User: The target is a DinB family protein from Exiguobacterium sp.

Target sequence: MYRTKQDFITDWETSSRGTLDVLRPVTDEALGQAIVPGHNSLGWIGWHVTTALGYFTNLLGFRLSALKSLTQPNEAATIADQYERYAGEILRAAEQFTDDYLLEEVDVHGTMKPRGAVLRMMMDHQTHHRGQMTVLLRQAGLPVPGVMVPTKEQMTK

Starting minibinder: QFSDEELEEVLDKLSEIMPESAVAKARKLFEDSGGTFDKSPKNIRDMYKLYREGKNDDAAEALFIFLQDYEDKLSKDMRNFFFFLMWFIQEQ

This is the structural model for those sequences.
């Protein structure tokens, strides 16, 4: 769990950049890429990671700028642009966090959890889906960024 | 109006979608409202129908539209519940 704003801000800057680096290579043609037919597509996962930020921030007690619809955009750049806007809004909100604010508990659907734990949940959710997206990028023949470690392509040039 | 029968119907449908702790929270939330918010059963039925058809994104969109139309009429706790339901449907 995050106990200080600076620990969260440092992680958020790195992690949100990593997520954006996975979103930006996505093309409109690849939005439908899934591991097999009937599974979540690259476009769906990218949009889900983006809109899920609204869910986690609502649990934390603040709201991101409104969306007109939850329907997945038709353009990959729209997904990446919306993610970047939301990542920036969260970063700006985090500048106002205090240690007491992060220790204060919020209701997570019947279970009381510190805000710092909810921020960890938000981070973990994004990391999980980002890992799924790197596999789908490879299947689509798209560039795969080194998010946590260099890719094989980066090491073997 | 929320009747006792409508409440149990809604909670039975929710129990197919979300964890038992979230359903228990929903029960208390609806009971504390006095069953006065008469659009909640219809929106949950509409969402549940789409969910049972495997149209999870459409079910979440229906709840999103409801939340936008009724935001000023929902308590913070009721709004948070519907945000969680939207989230949980999409994680299926």
């Amino acid at each position: 769990m995050y106990r200080t704003k600076q620990d969260f801000i440092t992680d958020w800057e790195t992690s949100s950049r990593g997520t954006l680096d996975v979103l930006r290579p996505v093309t409109d043609e690849a939005l439908g890429q899934a591991i097999v037919p009937g599974h979540n597509s690259l476009g769906w996962i990218g949009w889900h990671v983006t809109t899920a930020l609204g869910y986690f921030t609502n649990l934390l007690g603040f709201r991101l700028s409104a969306l007109k619809s939850l329907t997945q955009p038709n353009e990959a750049a729209t997904i990446a642009d919306q993610y970047e806007r939301y990542a920036g809004e969260i970063l700006r909100a985090a500048e106002q966090f205090t240690d007491d604010y992060l220790l204060e508990e919020v209701d997570v659907h019947g279970t009381m959890k510190p805000r710092g734990a909810v921020l960890r949940m938000m981070m973990d959710h994004q990391t999980h889906h980002r890992g799924q997206m790197t596999v789908l990028l490879r299947q689509a023949g798209l560039p795969v960024p080194g998010v946590m470690v260099p890719t094989k392509e980066q090491m073997t040039k | 109006q929320f009747s006792d029968e409508e409440l149990e119907e809604v909670l039975d449908k929710l129990s197919e979608i979300m964890p038992e702790s979230a359903v228990a929270k929903a029960r208390k939330l609806f009971e504390d409202s006095g069953g006065t918010f008469d659009k909640s059963p219809k929106n949950i039925r509409d969402m549940y129908k789409l969910y049972r058809e495997g149209k999870n994104d459409d079910a979440a969109e229906a709840l999103f539209i409801f939340l936008q139309d009724y935001e000023d009429k929902l308590s913070k706790d009721m709004r948070n519940f519907f945000f969680f339901l939207m989230w949980f449907i999409q994680e299926q």

Model: All structures and binding effects discussed here are computed rather than measured.

User: How does the binder swap Ile65Gln change affinity for the target?

Model: It probably raises it. Ile65, in helix 4, has no steady target contact, whereas glutamine hydrogen-bonds to the backbone of target Lys68. Binder Glu61 also settles against target Ser69. An amide seems to suit this loop's available backbone groups. The variant becomes the parent for further swaps.

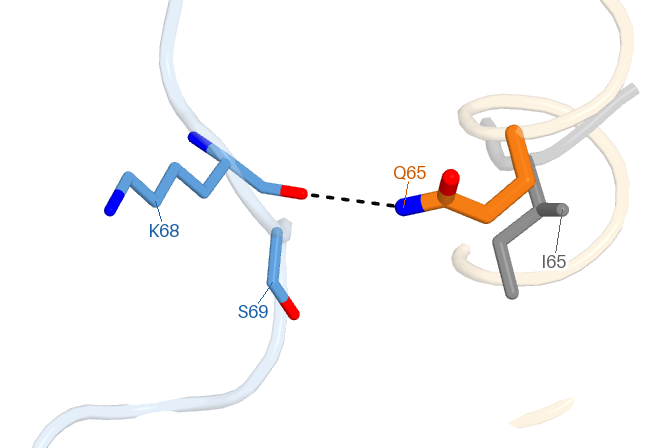
Ile65Gln near target Lys68 and Ser69, with the old side chain gray, the new one orange and target residues blue. Throughout, dashed lines are the polar contacts of just the one model drawn; the description keeps to bonds found in a majority of the models.

User: Is the variant with Asp57Glu and Glu61Gln worse at binding than the parent?

Model: Yes, it is predicted to be worse. In the parent's helix 4, Asp57 hydrogen-bonds to target Trp44, and Glu61 to target Ser69 and the Leu70 backbone. The variant has no reliable placement, so its contacts are unknown. Lengthening one acid or neutralizing the other may upset those bonds. Neither swap is kept.

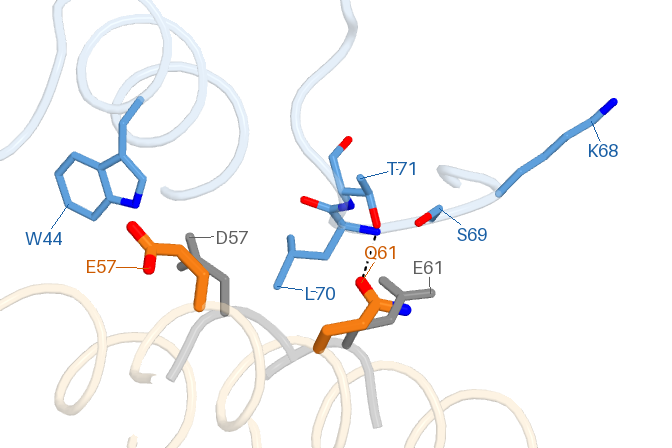
Asp57Glu and Glu61Gln with target Trp44 and Lys68 through Thr71.

User: Do Ser21Asn and Gln90Leu together weaken or strengthen binding?

Model: Neither; predicted binding is steady. In helix 2, Ser21 only grazes target His109, while asparagine hydrogen-bonds to its backbone. Binder Phe88 also gains contact with His109. In helix 5, position 90 stays marginal, brushing target Trp44 and Leu70 before, Trp44 and His48 after. The added contacts bring no net gain, and the parent stays.

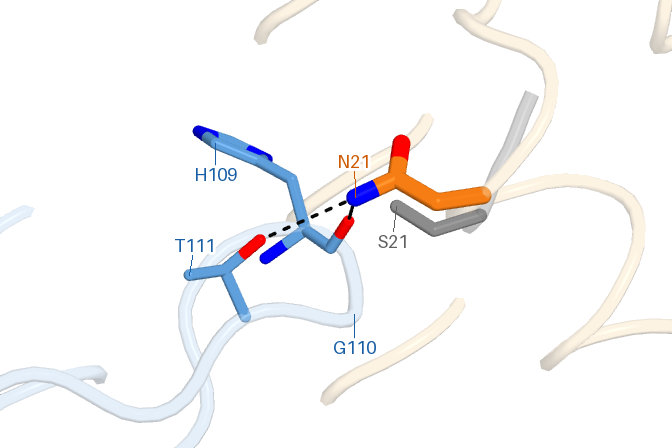
Ser21Asn beside target His109, Gly110 and Thr111.

User: Where does the variant with Lys25Phe, Phe83Leu, Gln90Arg and Glu91Lys land relative to the parent?

Model: Far below it in predicted binding, with no dependable docking. The swaps remove Lys25's salt bridge to target Asp107, Phe83's packing on target Asn58, and the acid at 91 that hydrogen-bonds to target His48 and His125. Two new positive charges near those histidines may be unwelcome, but no swap is isolated. All are dropped.

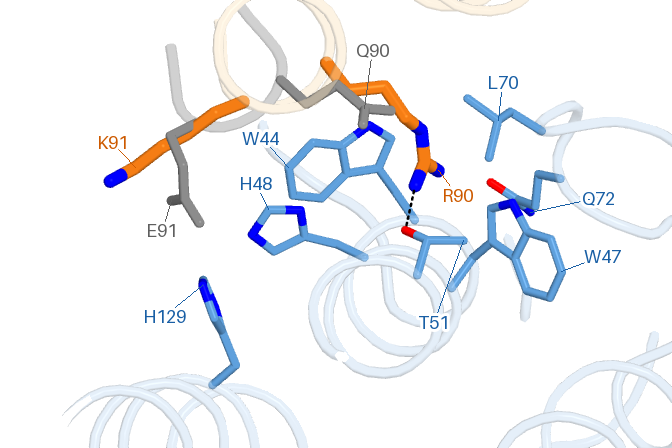
Gln90Arg and Glu91Lys near target Trp44, His48 and His129.

User: Say what Ala22Leu, Glu61Tyr, Glu71Tyr and Phe84Ser do to the interaction.

Model: They are predicted to loosen it. Leu22 gains packing on target His109, and Ser84 hydrogen-bonds to that histidine where phenylalanine packed. However, Tyr61 trades its predecessor's loop hydrogen bonds for packing on target Leu70 and Thr71, and Tyr71 merely rests on target Arg63, losing a salt bridge. Binder Gln65's backbone bond also disappears. The lost polar pairings plausibly outweigh the gains, so the parent remains.

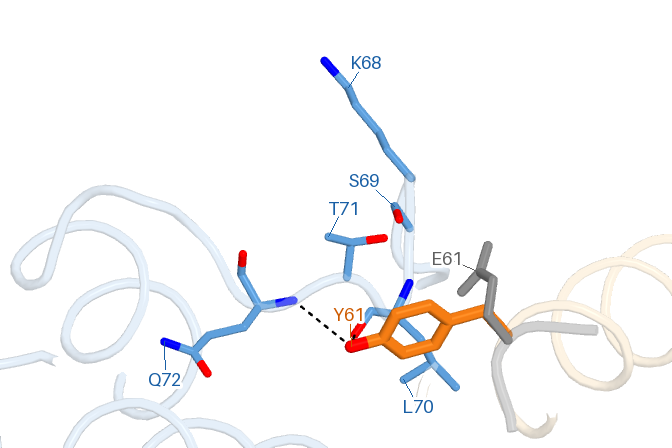
Glu61Tyr beside target Lys68 through Gln72.

User: Is Ser21Lys predicted to be an improvement on the parent?

Model: No, it is roughly equal. Lysine lies against target Gly110, where serine just brushed His109. That extra contact at the interface's edge seems to add little, and the swap is set aside.

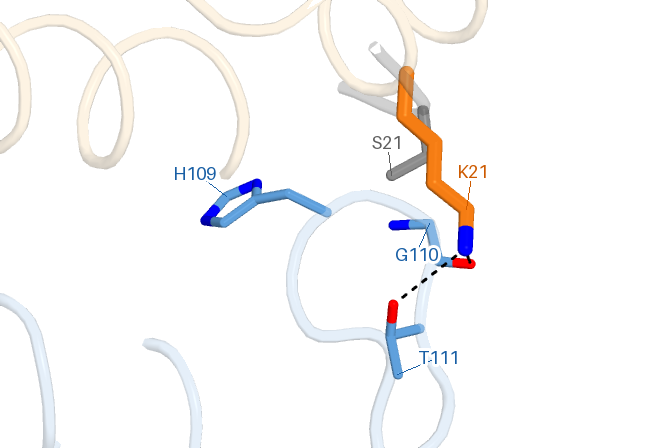
Ser21Lys beside target His109, Gly110 and Thr111.

User: How do Phe64Tyr and Trp87Phe change affinity?

Model: They probably raise it. Tyr64, in helix 4, keeps phenylalanine's packing on target Leu67, Ser69 and Leu70, and adds a hydrogen bond to the Leu67 backbone. In helix 5, Trp87 packs on target Tyr55 and His125; phenylalanine also reaches His48, Ala52 and Phe56, suggesting that the smaller ring seats better among these helical residues. Either swap could be responsible, and both enter the new parent.

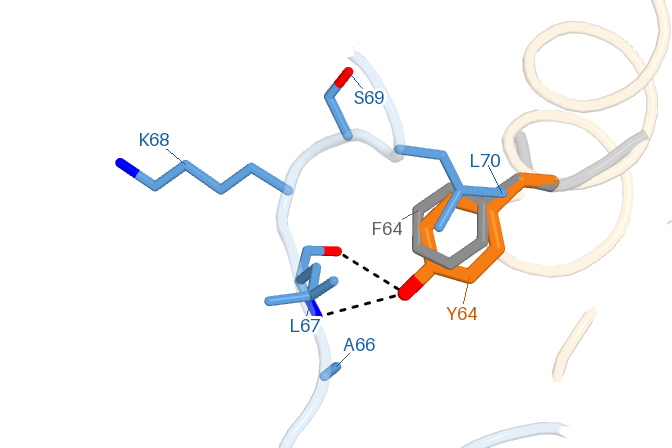
Phe64Tyr against target Ala66 through Leu70.

User: Is the Asp46Lys variant worse at binding than the parent?

Model: No, it is computed to be equivalent. Neither side chain at this helix 3 position makes steady contact with the target, which likely explains why reversing the charge matters so little. Asp46 stays.

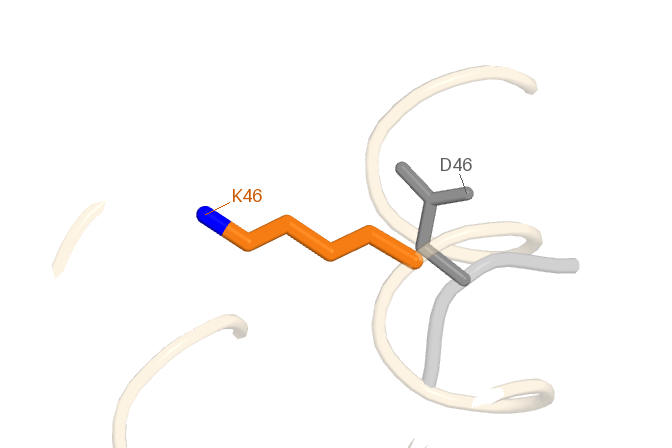
Asp46Lys, with no target residue close enough to draw.

User: Do Phe84Tyr and Glu91Asp weaken or strengthen binding?

Model: They weaken it in the prediction. Phe84, in helix 5, packs on target Tyr55 and His109, but tyrosine keeps only His109. Asp91 loses glutamate's hydrogen bonds to target His48 and His125, probably because it is one carbon too short. Both swaps shed contacts, and neither is retained.

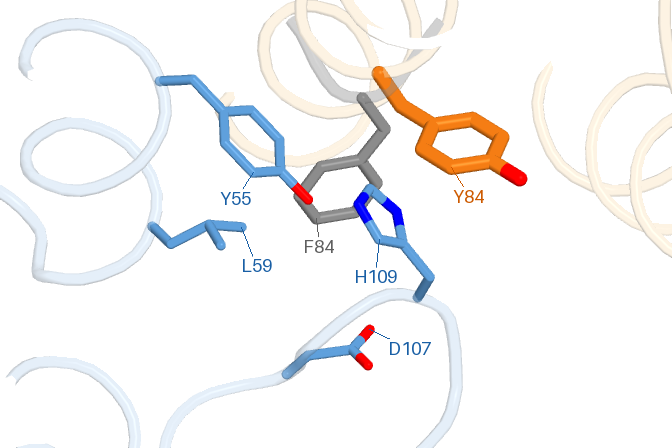
Phe84Tyr among target Tyr55, Leu59, Asp107 and His109.

User: Where does the variant with Glu61Ser, Glu71Trp, Arg79Gln and Glu91His land?

Model: Below the parent in modelled binding. His91 preserves the bonds to target His48 and His125, and Gln79 removes a positive charge near target Arg63. But Ser61 loses the hydrogen bonds to target Ser69 and Leu70, and Trp71 replaces the Arg63 salt bridge with packing. Binder Gln65 and Gln68 also release the loop backbone, though Gln68 picks up Arg63. A poorer hold on this loop is the likely cost. The parent is unchanged.

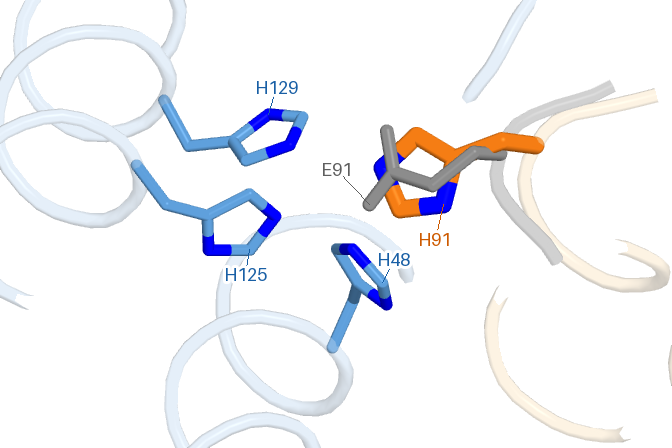
Glu91His with target His48, His125 and His129.

User: Say what Arg79Leu, Phe83Tyr, Phe84Val and Phe87Asp do to the interaction.

Model: They are predicted to loosen it greatly, leaving no trustworthy arrangement of the complex. All lie in helix 5, where the parent's Arg79 touches target Arg63 and all three phenylalanines pack on target Tyr55. Phe87Asp is a natural suspect, since it offers a charge to a largely aromatic pocket, but the others may contribute. None carries forward.

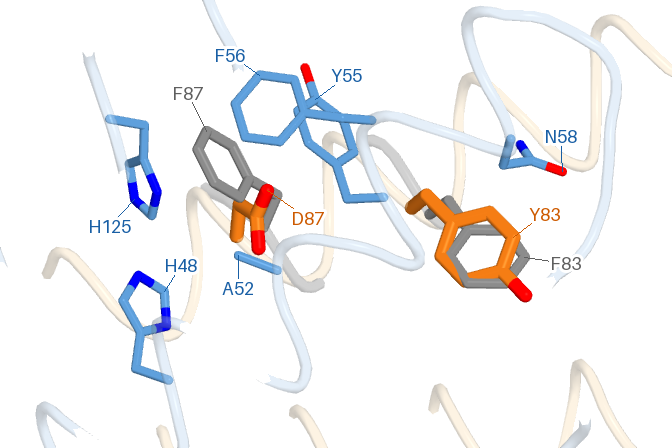
Phe87Asp and Phe83Tyr laid onto the parent's pose, near target His48, Tyr55, Phe56 and Asn58.

User: Is the variant with Tyr64Glu and Phe83Leu predicted to improve on the parent?

Model: No, it is a large step backward, and its position on the target is uncertain. The swaps remove Tyr64's ring and its bond to the target Leu67 backbone, along with Phe83's ring against target Tyr55 and Asn58. Glutamate and leucine presumably cannot replace those broad surfaces. Both rings stay.

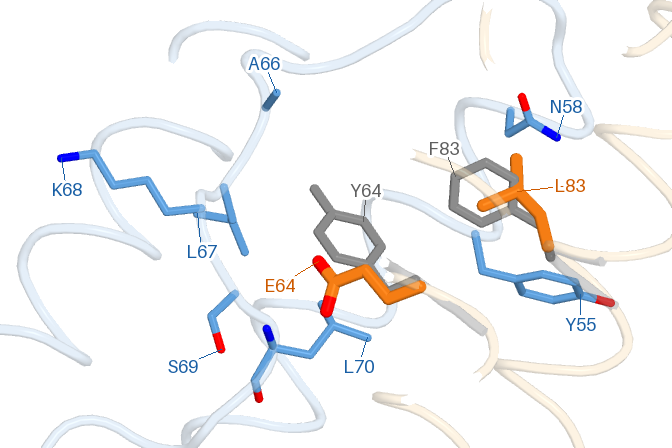
Tyr64Glu and Phe83Leu laid onto the parent's pose, near target Tyr55, Asn58 and Ala66 through Leu70.

User: How do Gln68Met, Arg79Trp, Phe87Trp and Gln90Leu change affinity?

Model: They probably lower it. Met68 packs on target Ala66 but gives up glutamine's bond to the target Leu67 backbone. Trp79 still leans on target Arg63, and Leu90 only skims target Trp44. Trp87 loses phenylalanine's contacts with target Phe56 and His125, and binder Glu91 loses its His125 bond, so the larger ring may crowd this site. The parent stands.

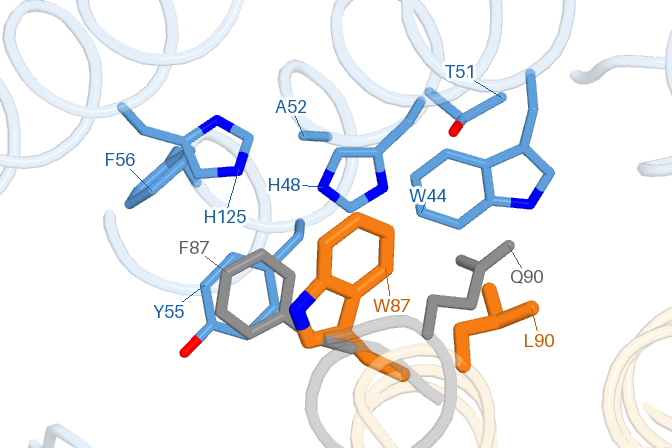
Phe87Trp and Gln90Leu near target Trp44, His48, Tyr55, Phe56 and His125.

User: Is the variant with Asp57Ser, Glu61Pro, Arg79Asp and Glu91Phe worse at binding than the parent?

Model: Yes, it is predicted to be far worse, with no credible binding pose. Asp79 could in principle attract target Arg63. However, the other swaps remove the acids that hydrogen-bond to target Trp44, Ser69, Leu70, His48 and His125, and proline may distort helix 4. The variant is discarded.

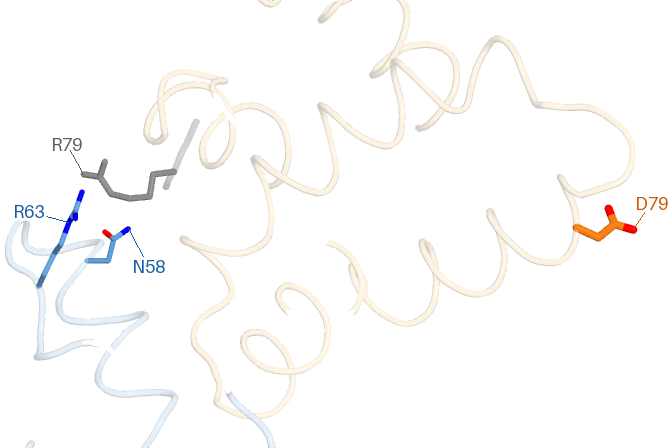
Arg79Asp laid onto the parent's pose, beside target Asn58 and Arg63.

User: Do Met86Ile and Gln90Leu weaken or strengthen binding?

Model: They are expected to strengthen it. Ile86, like methionine, only brushes target Leu70, but Leu90 now packs on target Trp44, which glutamine just grazed. A nonpolar side chain suits that ring. Still, earlier variants containing Leu90 show neither this packing nor a gain, so its fit may depend on its helix 5 neighbors. The pair joins the parent.

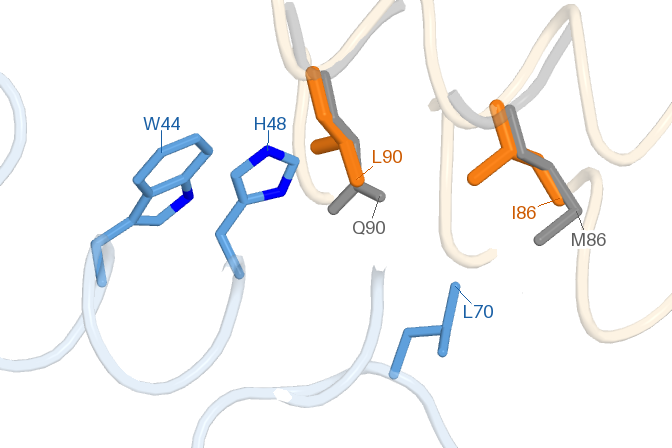
Gln90Leu and Met86Ile with target Trp44, His48 and Leu70.

User: Where does the variant with Lys25Tyr and Tyr64Met land relative to the parent?

Model: Far below it in predicted binding, and it cannot be placed with confidence. Tyr25 cannot form lysine's salt bridge to target Asp107, and Met64 lacks both the ring and the hydroxyl that engage the target loop around Leu67. The result fits a need for an aromatic at 64, though bulk at 25 could also hurt. Neither swap is adopted.

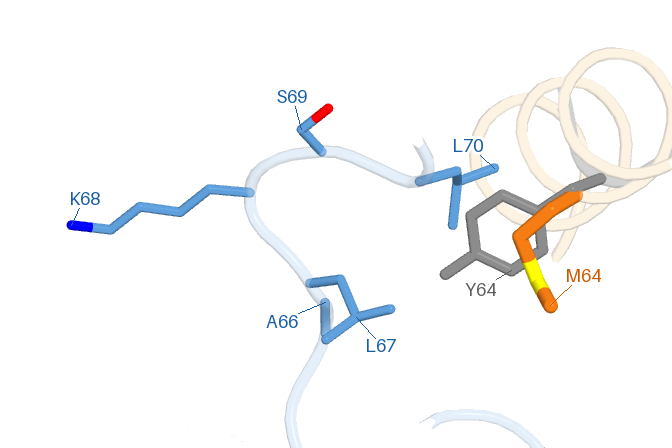
Tyr64Met beside target Ala66 through Leu70.

User: Say what Lys13Ile, Ser21Lys, Lys25Ala and Phe84Thr do to the interaction.

Model: They are predicted to tighten it. Position 13, in helix 1, has no steady target contact either way. Lys21 gives up the bond serine makes in this parent to the target His109 backbone, and Ala25 gives up the Asp107 salt bridge; both only skim the His109 loop. Thr84 keeps phenylalanine's packing on target Tyr55 and His109. These contacts do not explain the gain, although smaller residues at 25 and 84 might let the loop approach more closely. All four are kept.

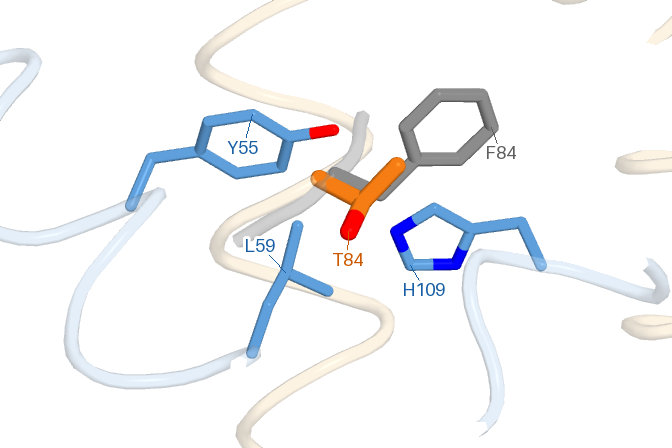
Phe84Thr among target Tyr55, Leu59 and His109.

User: Which design is best overall, and what does this target want from a binder?

Model: That last variant is best, with a confidently modelled interface and far better predicted binding than the start. It carries Lys13Ile, Ser21Lys, Lys25Ala, Phe64Tyr, Ile65Gln, Phe84Thr, Met86Ile, Trp87Phe and Gln90Leu.

Final sequence: QFSDEELEEVLDILSEIMPEKAVAAARKLFEDSGGTFDKSPKNIRDMYKLYREGKNDDAAEALYQFLQDYEDKLSKDMRNFFFTLIFFILEQ

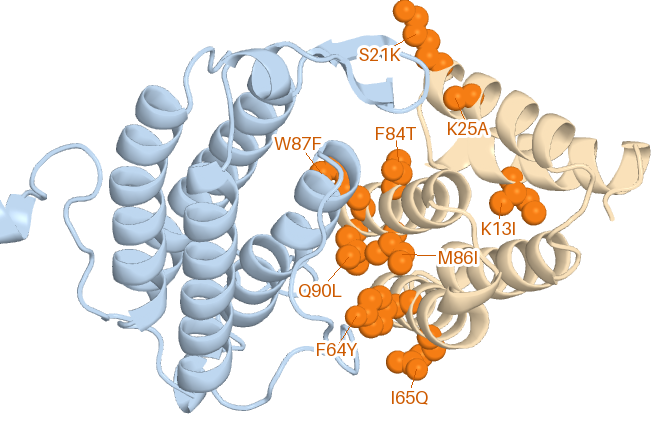
The final complex, with the target pale blue, the binder pale orange and side chains that differ from the start as orange spheres.

The predictions favor an interface carried by binder helices 4 and 5. Along the target's loop from Leu67 to Leu70, they favor Tyr64 for packing and hydrogen bonding, with Glu61, Gln65 and Gln68 as polar partners for the backbone. On either side, Asp57 bonds to target Trp44 and Glu71 pairs with target Arg63.

In helix 5, they favor phenylalanine at 87 for the pocket around target Tyr55, and at 83 against target Asn58. Nonpolar Ile86 and Leu90 cover target Leu70 and Trp44, while Glu91 reaches target His48, His125 and His129. Near target His109, binder Ala22 makes a backbone hydrogen bond, and small residues are accepted at 25 and 84, so the Asp107 salt bridge appears dispensable.

The predictions argue against removing the rings at 64, 83 or 87, shortening Glu91 or reversing its charge, and giving up the acids at 57, 61 and 71. Most of that evidence comes from combined swaps, so each individual preference remains an inference.